Nanobody variants against a SiaC family protein

The nanobody covers a mostly helical surface of its target, a SiaC family regulatory phosphoprotein domain-containing protein, where nonpolar side chains lie among polar and charged ones. Nothing here has been assayed: all structures and effects on binding are a model's predictions.

Target sequence: MEKFYLAATNNTPEVDFDFPQRRLSLKGESYPESAAAFYGDILTKTNAFLDTLDQEKIDVSIQLLYFNSSSTKMLFSFFEMLYQAAEAGNAVRLDWYHDVDDETILEFGLELAEDFPAIEFHAHAVE

Starting nanobody: QVQLQESGGGLVQPGGSLRLSCAASGFTFSSYAMNWVRQAPGEGREWVSSITKRGNFAYYADSVKGRFTIARDNVKNTLYLLMDSLKSDDTAVYYCARARYIAPELLELFDSWGQGTQVTVSS

The predicted pose of the binder on its target:
């Protein structure tokens, strides 16, 4: 499966999904006009990639400064499919980056860690 | 050819219960997340509940939380919705729909739909 890259815009994050290297990255802000239009193909590709894995390591890096409620729903679908991959025996590591002053982003990440305990969760405060 | 067929609808009094079924064929049922969506007269479609392909997580709209239970039987290729404490606001056509992955509330990601079953809650 080839790399998938979308450059950031004012409203959407950079998407850097290096499927050959099993590294997935979202970085920036997320409030697309349509979350389903932006994330739909991304999630379809990710699901197909994860279904090919057998006891592999996957590194996921999320550095979203802001995301709206519709993006939250799409992100939840993304993390649920990561959780399914972890339950299937893959080593899934999630590095979650939040502004040191943003308790809301941190708390959202901690809730994900509680909901999806098979994912190896690491929170990182950034200045 | 993907087929989803709902059944179990009917007329029920407020406070009553119904159990909906959705029989699936033409695809590997256990490879798909499954959903219930409803449409009241004159309204748009409203997401009701979703369940993961393995059945280990279930999600509900706030309007039905605590009253409705989604379940699946991957041996019988059947999706269920147990509806308790029914209210007049629950009157709608109920559809089952499949998705490649769990996508609560995101109807545009549901790729196949049943024909629906009517639920009417009336005194």
């Amino acid at each position: 499966m080839e790399k998938f890259y979308l450059a950031a815009t004012n409203n959407t994050p950079e998407v850097d999904f290096d499927f050959p290297q099993r590294r997935l990255s979202l970085k920036g802000e997320s409030y697309p006009e349509s979350a389903a239009a932006f994330y739909g193909d991304i999630l379809t590709k990710t699901n197909a990639f994860l279904d090919t894995l057998d006891q592999e390591k996957i590194d996921v890096s999320i550095q979203l400064l802001y995301f709206n409620s519709s993006s939250t729903k799409m992100l939840f679908s993304f993390f649920e499919m990561l959780y399914q991959a972890a339950e299937a025996g893959n080593a899934v590591r999630l590095d979650w980056y939040h502004d040191v002053d943003d308790e809301t982003i941190l708390e959202f990440g901690l809730e994900l860690a509680e909901d999806f305990p098979a994912i190896e969760f690491h929170a990182h405060a950034v200045e | 050819q993907v087929q989803l067929q709902e059944s179990g609808g009917g007329l029920v009094q407020p406070g009553g219960s119904l159990r909906l079924s959705c029989a699936a064929s033409g695809f590997t049922f256990s490879s798909y997340a499954m959903n219930w969506v409803r449409q009241a007269p004159g309204e748009g479609r409203e997401w009701v509940s979703s369940i993961t392909k393995r059945g280990n997580f279930a999600y509900y709209a706030d309007s039905v939380k605590g009253r409705f239970t989604i379940a699946r039987d991957n041996v019988k290729n059947t999706l269920y919705l147990l509806m308790d404490s029914l209210k007049s606001d629950d009157t709608a056509v109920y559809y089952c729909a499949r998705a490649r992955y769990i996508a609560p509330e995101l109807l545009e990601l549901f790729d196949s739909w049943g024909q629906g079953t009517q639920v009417t809650v009336s005194s």

Numbering runs sequentially along each chain, with no antibody scheme. The binder meets the target through CDR2 (here, positions 52 to 59) and CDR3 (100 to 109). Every change is in the binder, and every contact partner named is in the target. Each design is built from and compared with the reference, the best design so far.

1. Binder F57 rests against target Y83 and F116, A103 grazes S77, and L109 lies on M74. What happens to binding when the binder carries F57I, A103T and L109Y? Predicted binding stays about level, and the start remains the reference. I57 keeps only Y83, T103 still grazes S77, and Y109 adds packing and hydrogen bonds to the backbone at A36 and G40. Binder R54 loses its salt bridge to E87. Gains and losses may cancel.

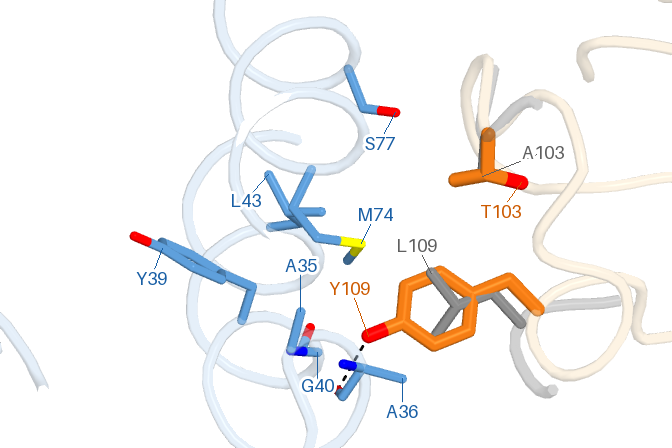
L109Y and A103T, with old side chains in gray, new ones in orange, and target residues including A36, G40, M74 and S77 in blue. Throughout, dashed lines are the polar contacts of just the one model drawn; some don't hold up in repeat predictions, and the text doesn't count them.

2. F57R replaces the same ring beside target Y83 and F116. Which bin does it belong in: stronger binder, weaker binder, or no change? A far stronger binder is predicted, and it becomes the reference. R57 keeps both aromatic contacts, forms a salt bridge with E80 and hydrogen-bonds to the D115 backbone. Among other adjustments, binder Y59 gains a hydrogen bond to E80, while R54 loses its bridge to E87. Arginine probably fits because its stem can pack while its charged tip reaches polar partners.

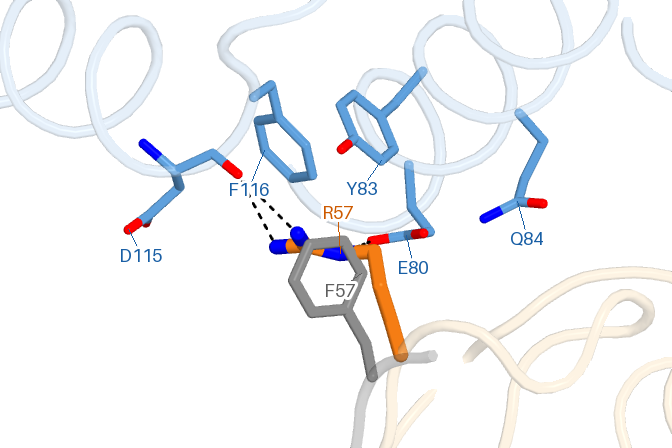
F57R among target E80, Y83, D115 and F116.

3. Binder Y101 nestles among target L43, T44, N47, S77 and M81 and hydrogen-bonds to the G40 backbone. How does predicted affinity respond to Y101S? It falls sharply. The model cannot place this binder reliably, but serine is presumably too small to fill the space the ring occupies.

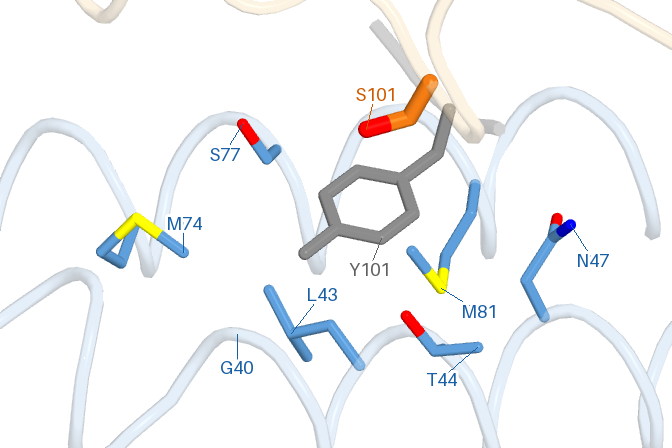
Y101S, laid onto the reference pose, near target G40, L43, S77 and M81.

4. Binder R57 engages target E80, Y83, D115 and F116. Is R57W an upgrade over the reference? No, it is a large predicted downgrade, with no dependable bound structure. Tryptophan offers plenty of packing surface, but its rigid bulk and inability to form a salt bridge with E80 likely count against it.

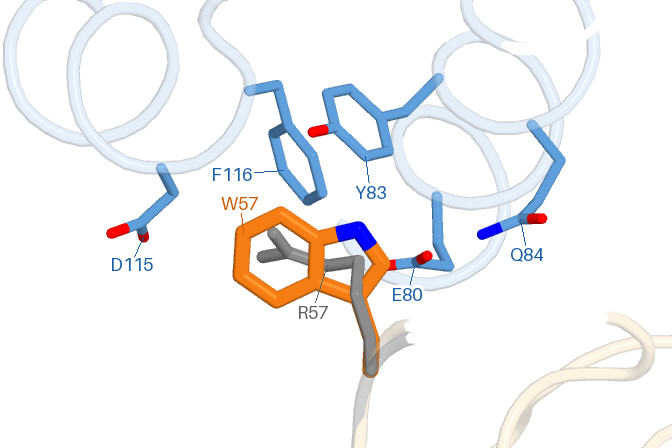
R57W, laid onto the reference pose, near target E80, Y83, D115 and F116.

5. Binder Y59 leans on target F76 and hydrogen-bonds to E80. True or false: with Y59N, the binder no longer binds as well as the reference? False; it is predicted to bind about as well, and the change is not kept. N59 still meets F76 but lacks the hydrogen bond, while binder R57 adds packing against E80. The tyrosine's bond appears dispensable.

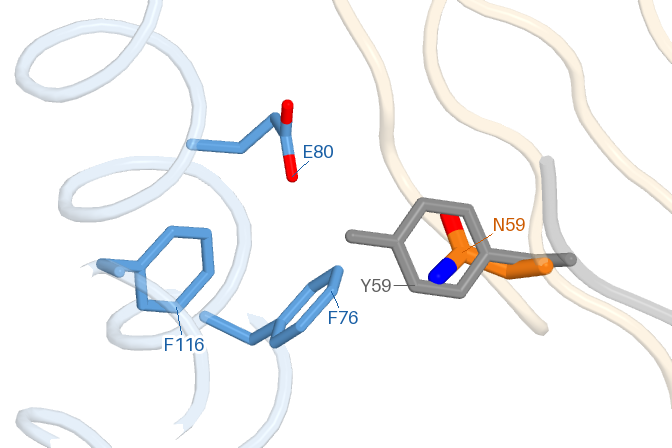
Y59N beside target F76, E80 and F116.

6. Binder T52 touches target E80 and Q84, K53 forms a salt bridge with D51, and R57 spans E80, Y83, D115 and F116. What happens to binding with T52Y, K53H and R57W together? It is expected to deteriorate greatly. The binder shifts, and the salt bridges from 53 and 57 disappear. Y52 keeps E80, H53 only brushes it, and W57 meets F76 and hydrogen-bonds to D115. Since R57W does badly alone, the cost of the other changes is unclear.

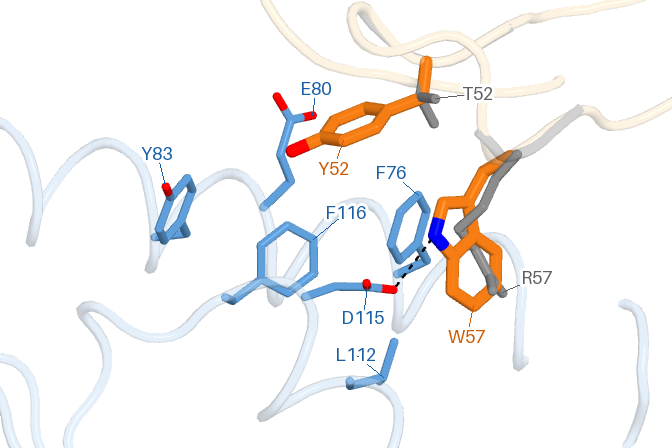
R57W and T52Y near target F76, E80 and D115, with the old binder laid onto the new pose.

7. The backbone of binder R100 hydrogen-bonds to target N47, Y101 sits by L43 and M81, and R57 pairs with E80. Do R57Y, R100N and Y101N make a stronger binder, a weaker binder, or no change? A much weaker binder is predicted, and its placement is uncertain. Losing both the charge at 57 and the ring at 101 is a plausible cause, though no single change can be blamed.

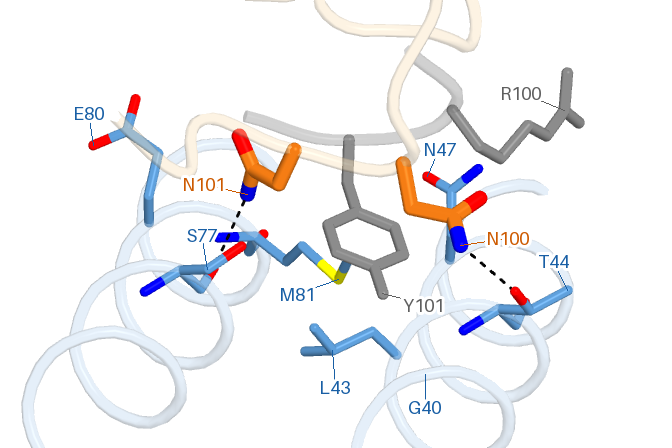
Y101N and R100N near target L43, T44, N47 and M81.

8. Binder N56 hydrogen-bonds to target Q84. What does N56Y do to predicted affinity? It falls. Y56 finds no lasting contact with the target, which suggests that the short amide reaches Q84 in a way the longer ring cannot.

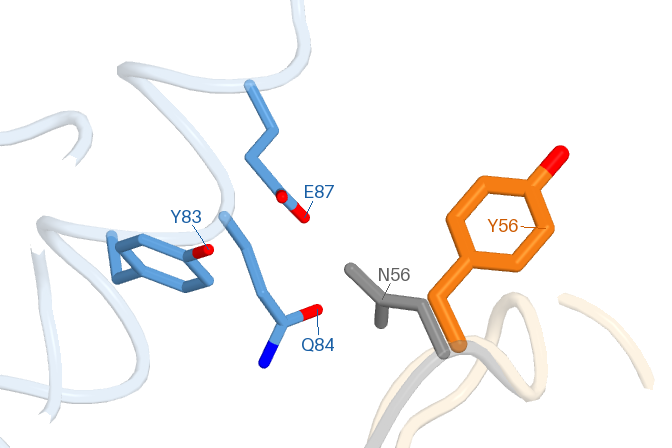
N56Y beside target Y83, Q84 and E87.

9. Binder E108 lies against target A36. Is E108M an upgrade? No, it is modelled as a severe downgrade, without a trustworthy binding orientation. The modest A36 contact does not explain so large a loss.

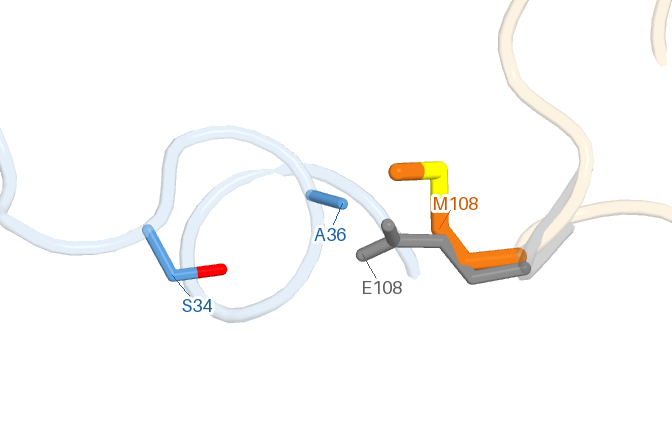
E108M, laid onto the reference pose, near target S34 and A36.

10. Binder T52 sits against target E80 and Q84. True or false: with T52S, the binder falls short of the reference? True, it is predicted to bind far less well, and the model settles on no clear arrangement. Serine lacks only threonine's methyl group, which may supply packing or steady CDR2.

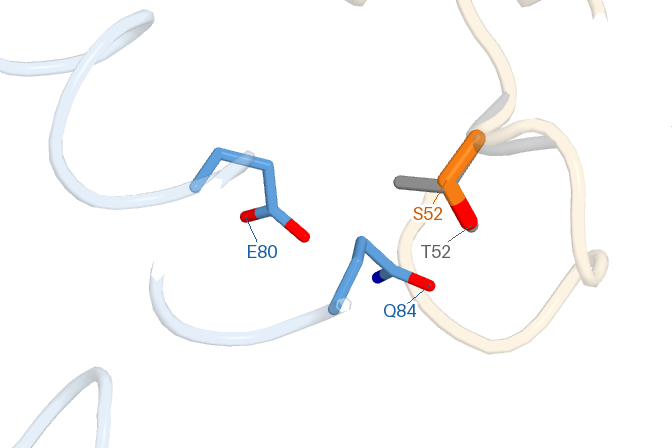
T52S, laid onto the reference pose, near target E80 and Q84.

11. What happens when that same threonine, against target E80 and Q84, gives way to leucine in T52L? Predicted binding deteriorates steeply, again with no reliable placement. Leucine is larger and has no hydroxyl. Taken with serine, it suggests a position that needs threonine's particular size and branched shape.

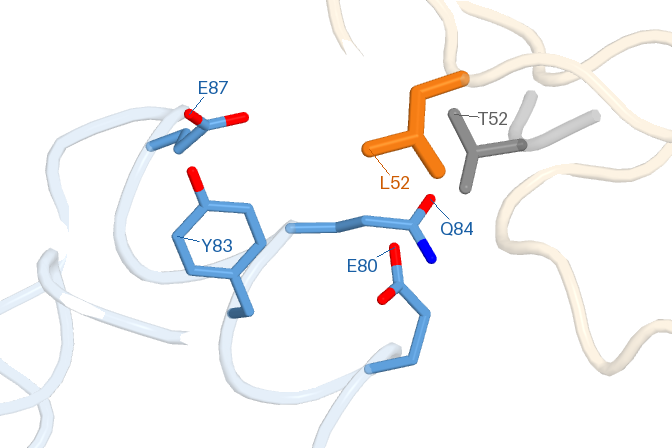
T52L beside target E80, Y83, Q84 and E87.

12. Y101V replaces the tyrosine that contacts target G40, L43, T44, N47, S77 and M81. Is the result a stronger binder, a weaker binder, or no change? It is computed to be far weaker. The binder moves, leaving V101 against M81 and Q84. Binder R57 and R100 gain salt bridges to D115 and D51 respectively, but T52 loses its packing and K53 its bridge. A small nonpolar side chain apparently cannot stand in for the ring.

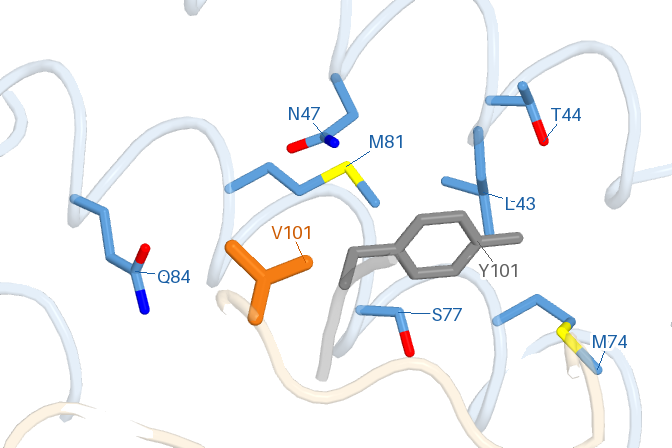
Y101V near target L43, S77, M81 and Q84.

13. Binder R100 hydrogen-bonds to target N47 through its backbone. How does predicted affinity move with R100L? It rises, and this design becomes the reference. L100 now lies against T44, while binder Y101 gives up its packing with T44 and N47. The long, charged arginine seems unnecessary here.

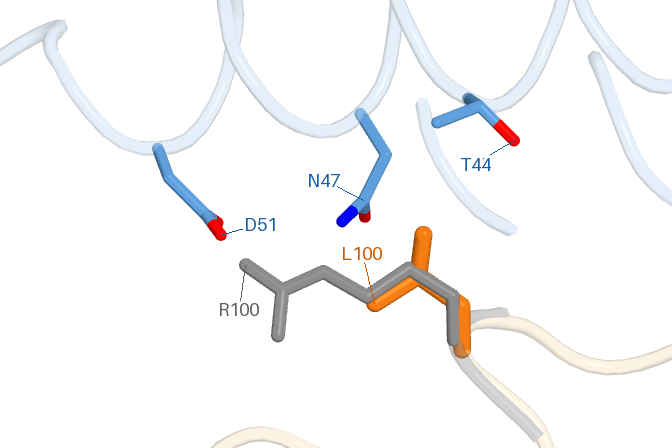
R100L beside target T44, N47 and D51.

14. Binder L100 touches target T44, L106 touches K73, and Y101 meets L43, S77 and M81 while bonding to the G40 backbone. Are L100A, Y101F and L106V together an upgrade? Yes, a predicted upgrade, and all are carried forward. The A100 backbone hydrogen-bonds to N47, F101 loses the G40 bond but adds T44, and V106 reaches M74 as well as K73. CDR3 may seat more snugly, though the credit cannot be divided.

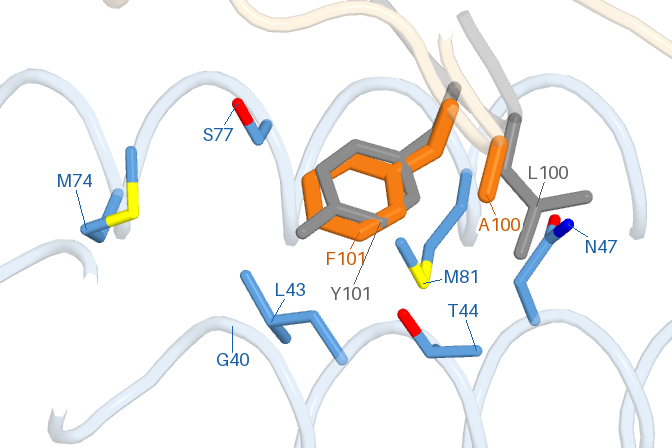
Y101F and L100A among target L43, T44, N47, S77 and M81.

15. Binder V106 rests on target K73 and M74. True or false: with V106I, the binder no longer matches the reference? False; it is expected to bind about as well, and valine stays. I106 touches only K73. Elsewhere, binder E105 loses its salt bridge to K73 and K53 gains a hydrogen bond to N47. There seems to be room for an extra carbon but no reward for it.

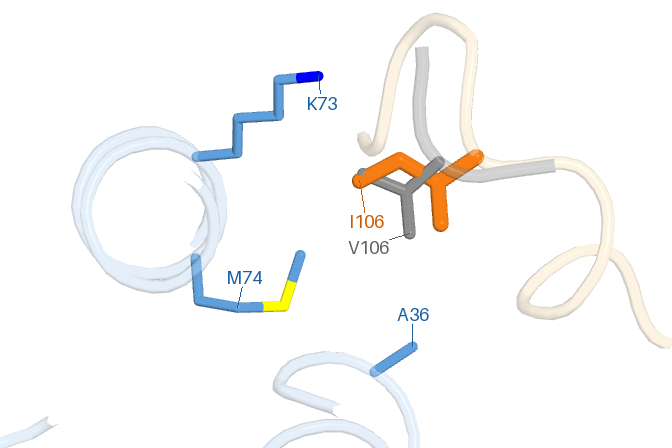
V106I beside target A36, K73 and M74.

16. Binder F101 fits among target L43, T44, S77 and M81. What happens to binding with F101H? It is predicted to deteriorate greatly. H101 keeps L43 and M81 but loses T44 and S77. The smaller, more polar ring is probably a poor match for this partly nonpolar site.

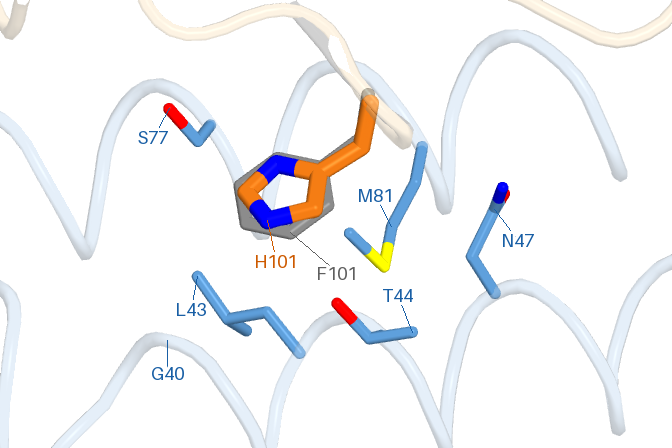
F101H among target L43, T44, S77 and M81.

The best design overall is design 14, which carries F57R, R100A, Y101F and L106V relative to the start and is predicted to bind far better than it.

Final nanobody: QVQLQESGGGLVQPGGSLRLSCAASGFTFSSYAMNWVRQAPGEGREWVSSITKRGNRAYYADSVKGRFTIARDNVKNTLYLLMDSLKSDDTAVYYCARAAFIAPEVLELFDSWGQGTQVTVSS

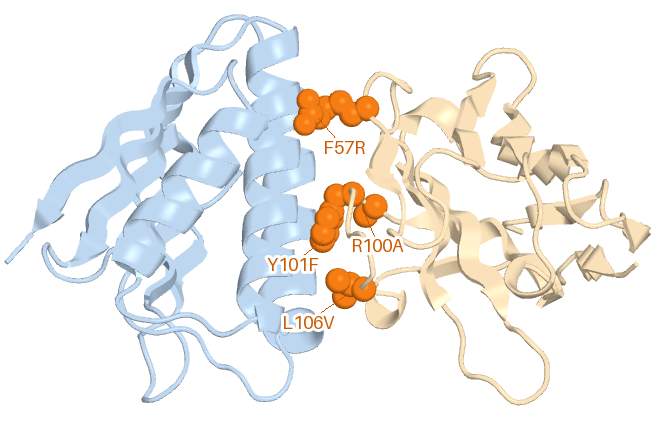
The whole final complex, with the target pale blue, the binder pale orange, and side chains that differ from the start as orange spheres.

For this target, the predictions favor an anchor in each contacting loop. In CDR2 it is arginine at 57, pairing with target E80, bonding to the D115 backbone and lying against Y83 and F116. In CDR3 it is phenylalanine or tyrosine at 101, set against target L43, S77 and M81.

Around these anchors, the predictions favor keeping binder T52, N56 and E108, with leucine or alanine at 100 and an aliphatic side chain such as valine or isoleucine at 106. Position 59 accepts tyrosine or asparagine. The final model also has salt bridges from binder K53 to target D51 and from binder E105 to target K73, though neither residue is changed on its own. The changes to avoid, by prediction, are a small residue or histidine at 101, an aromatic ring in place of R57, serine or leucine at 52, tyrosine at 56 and methionine at 108.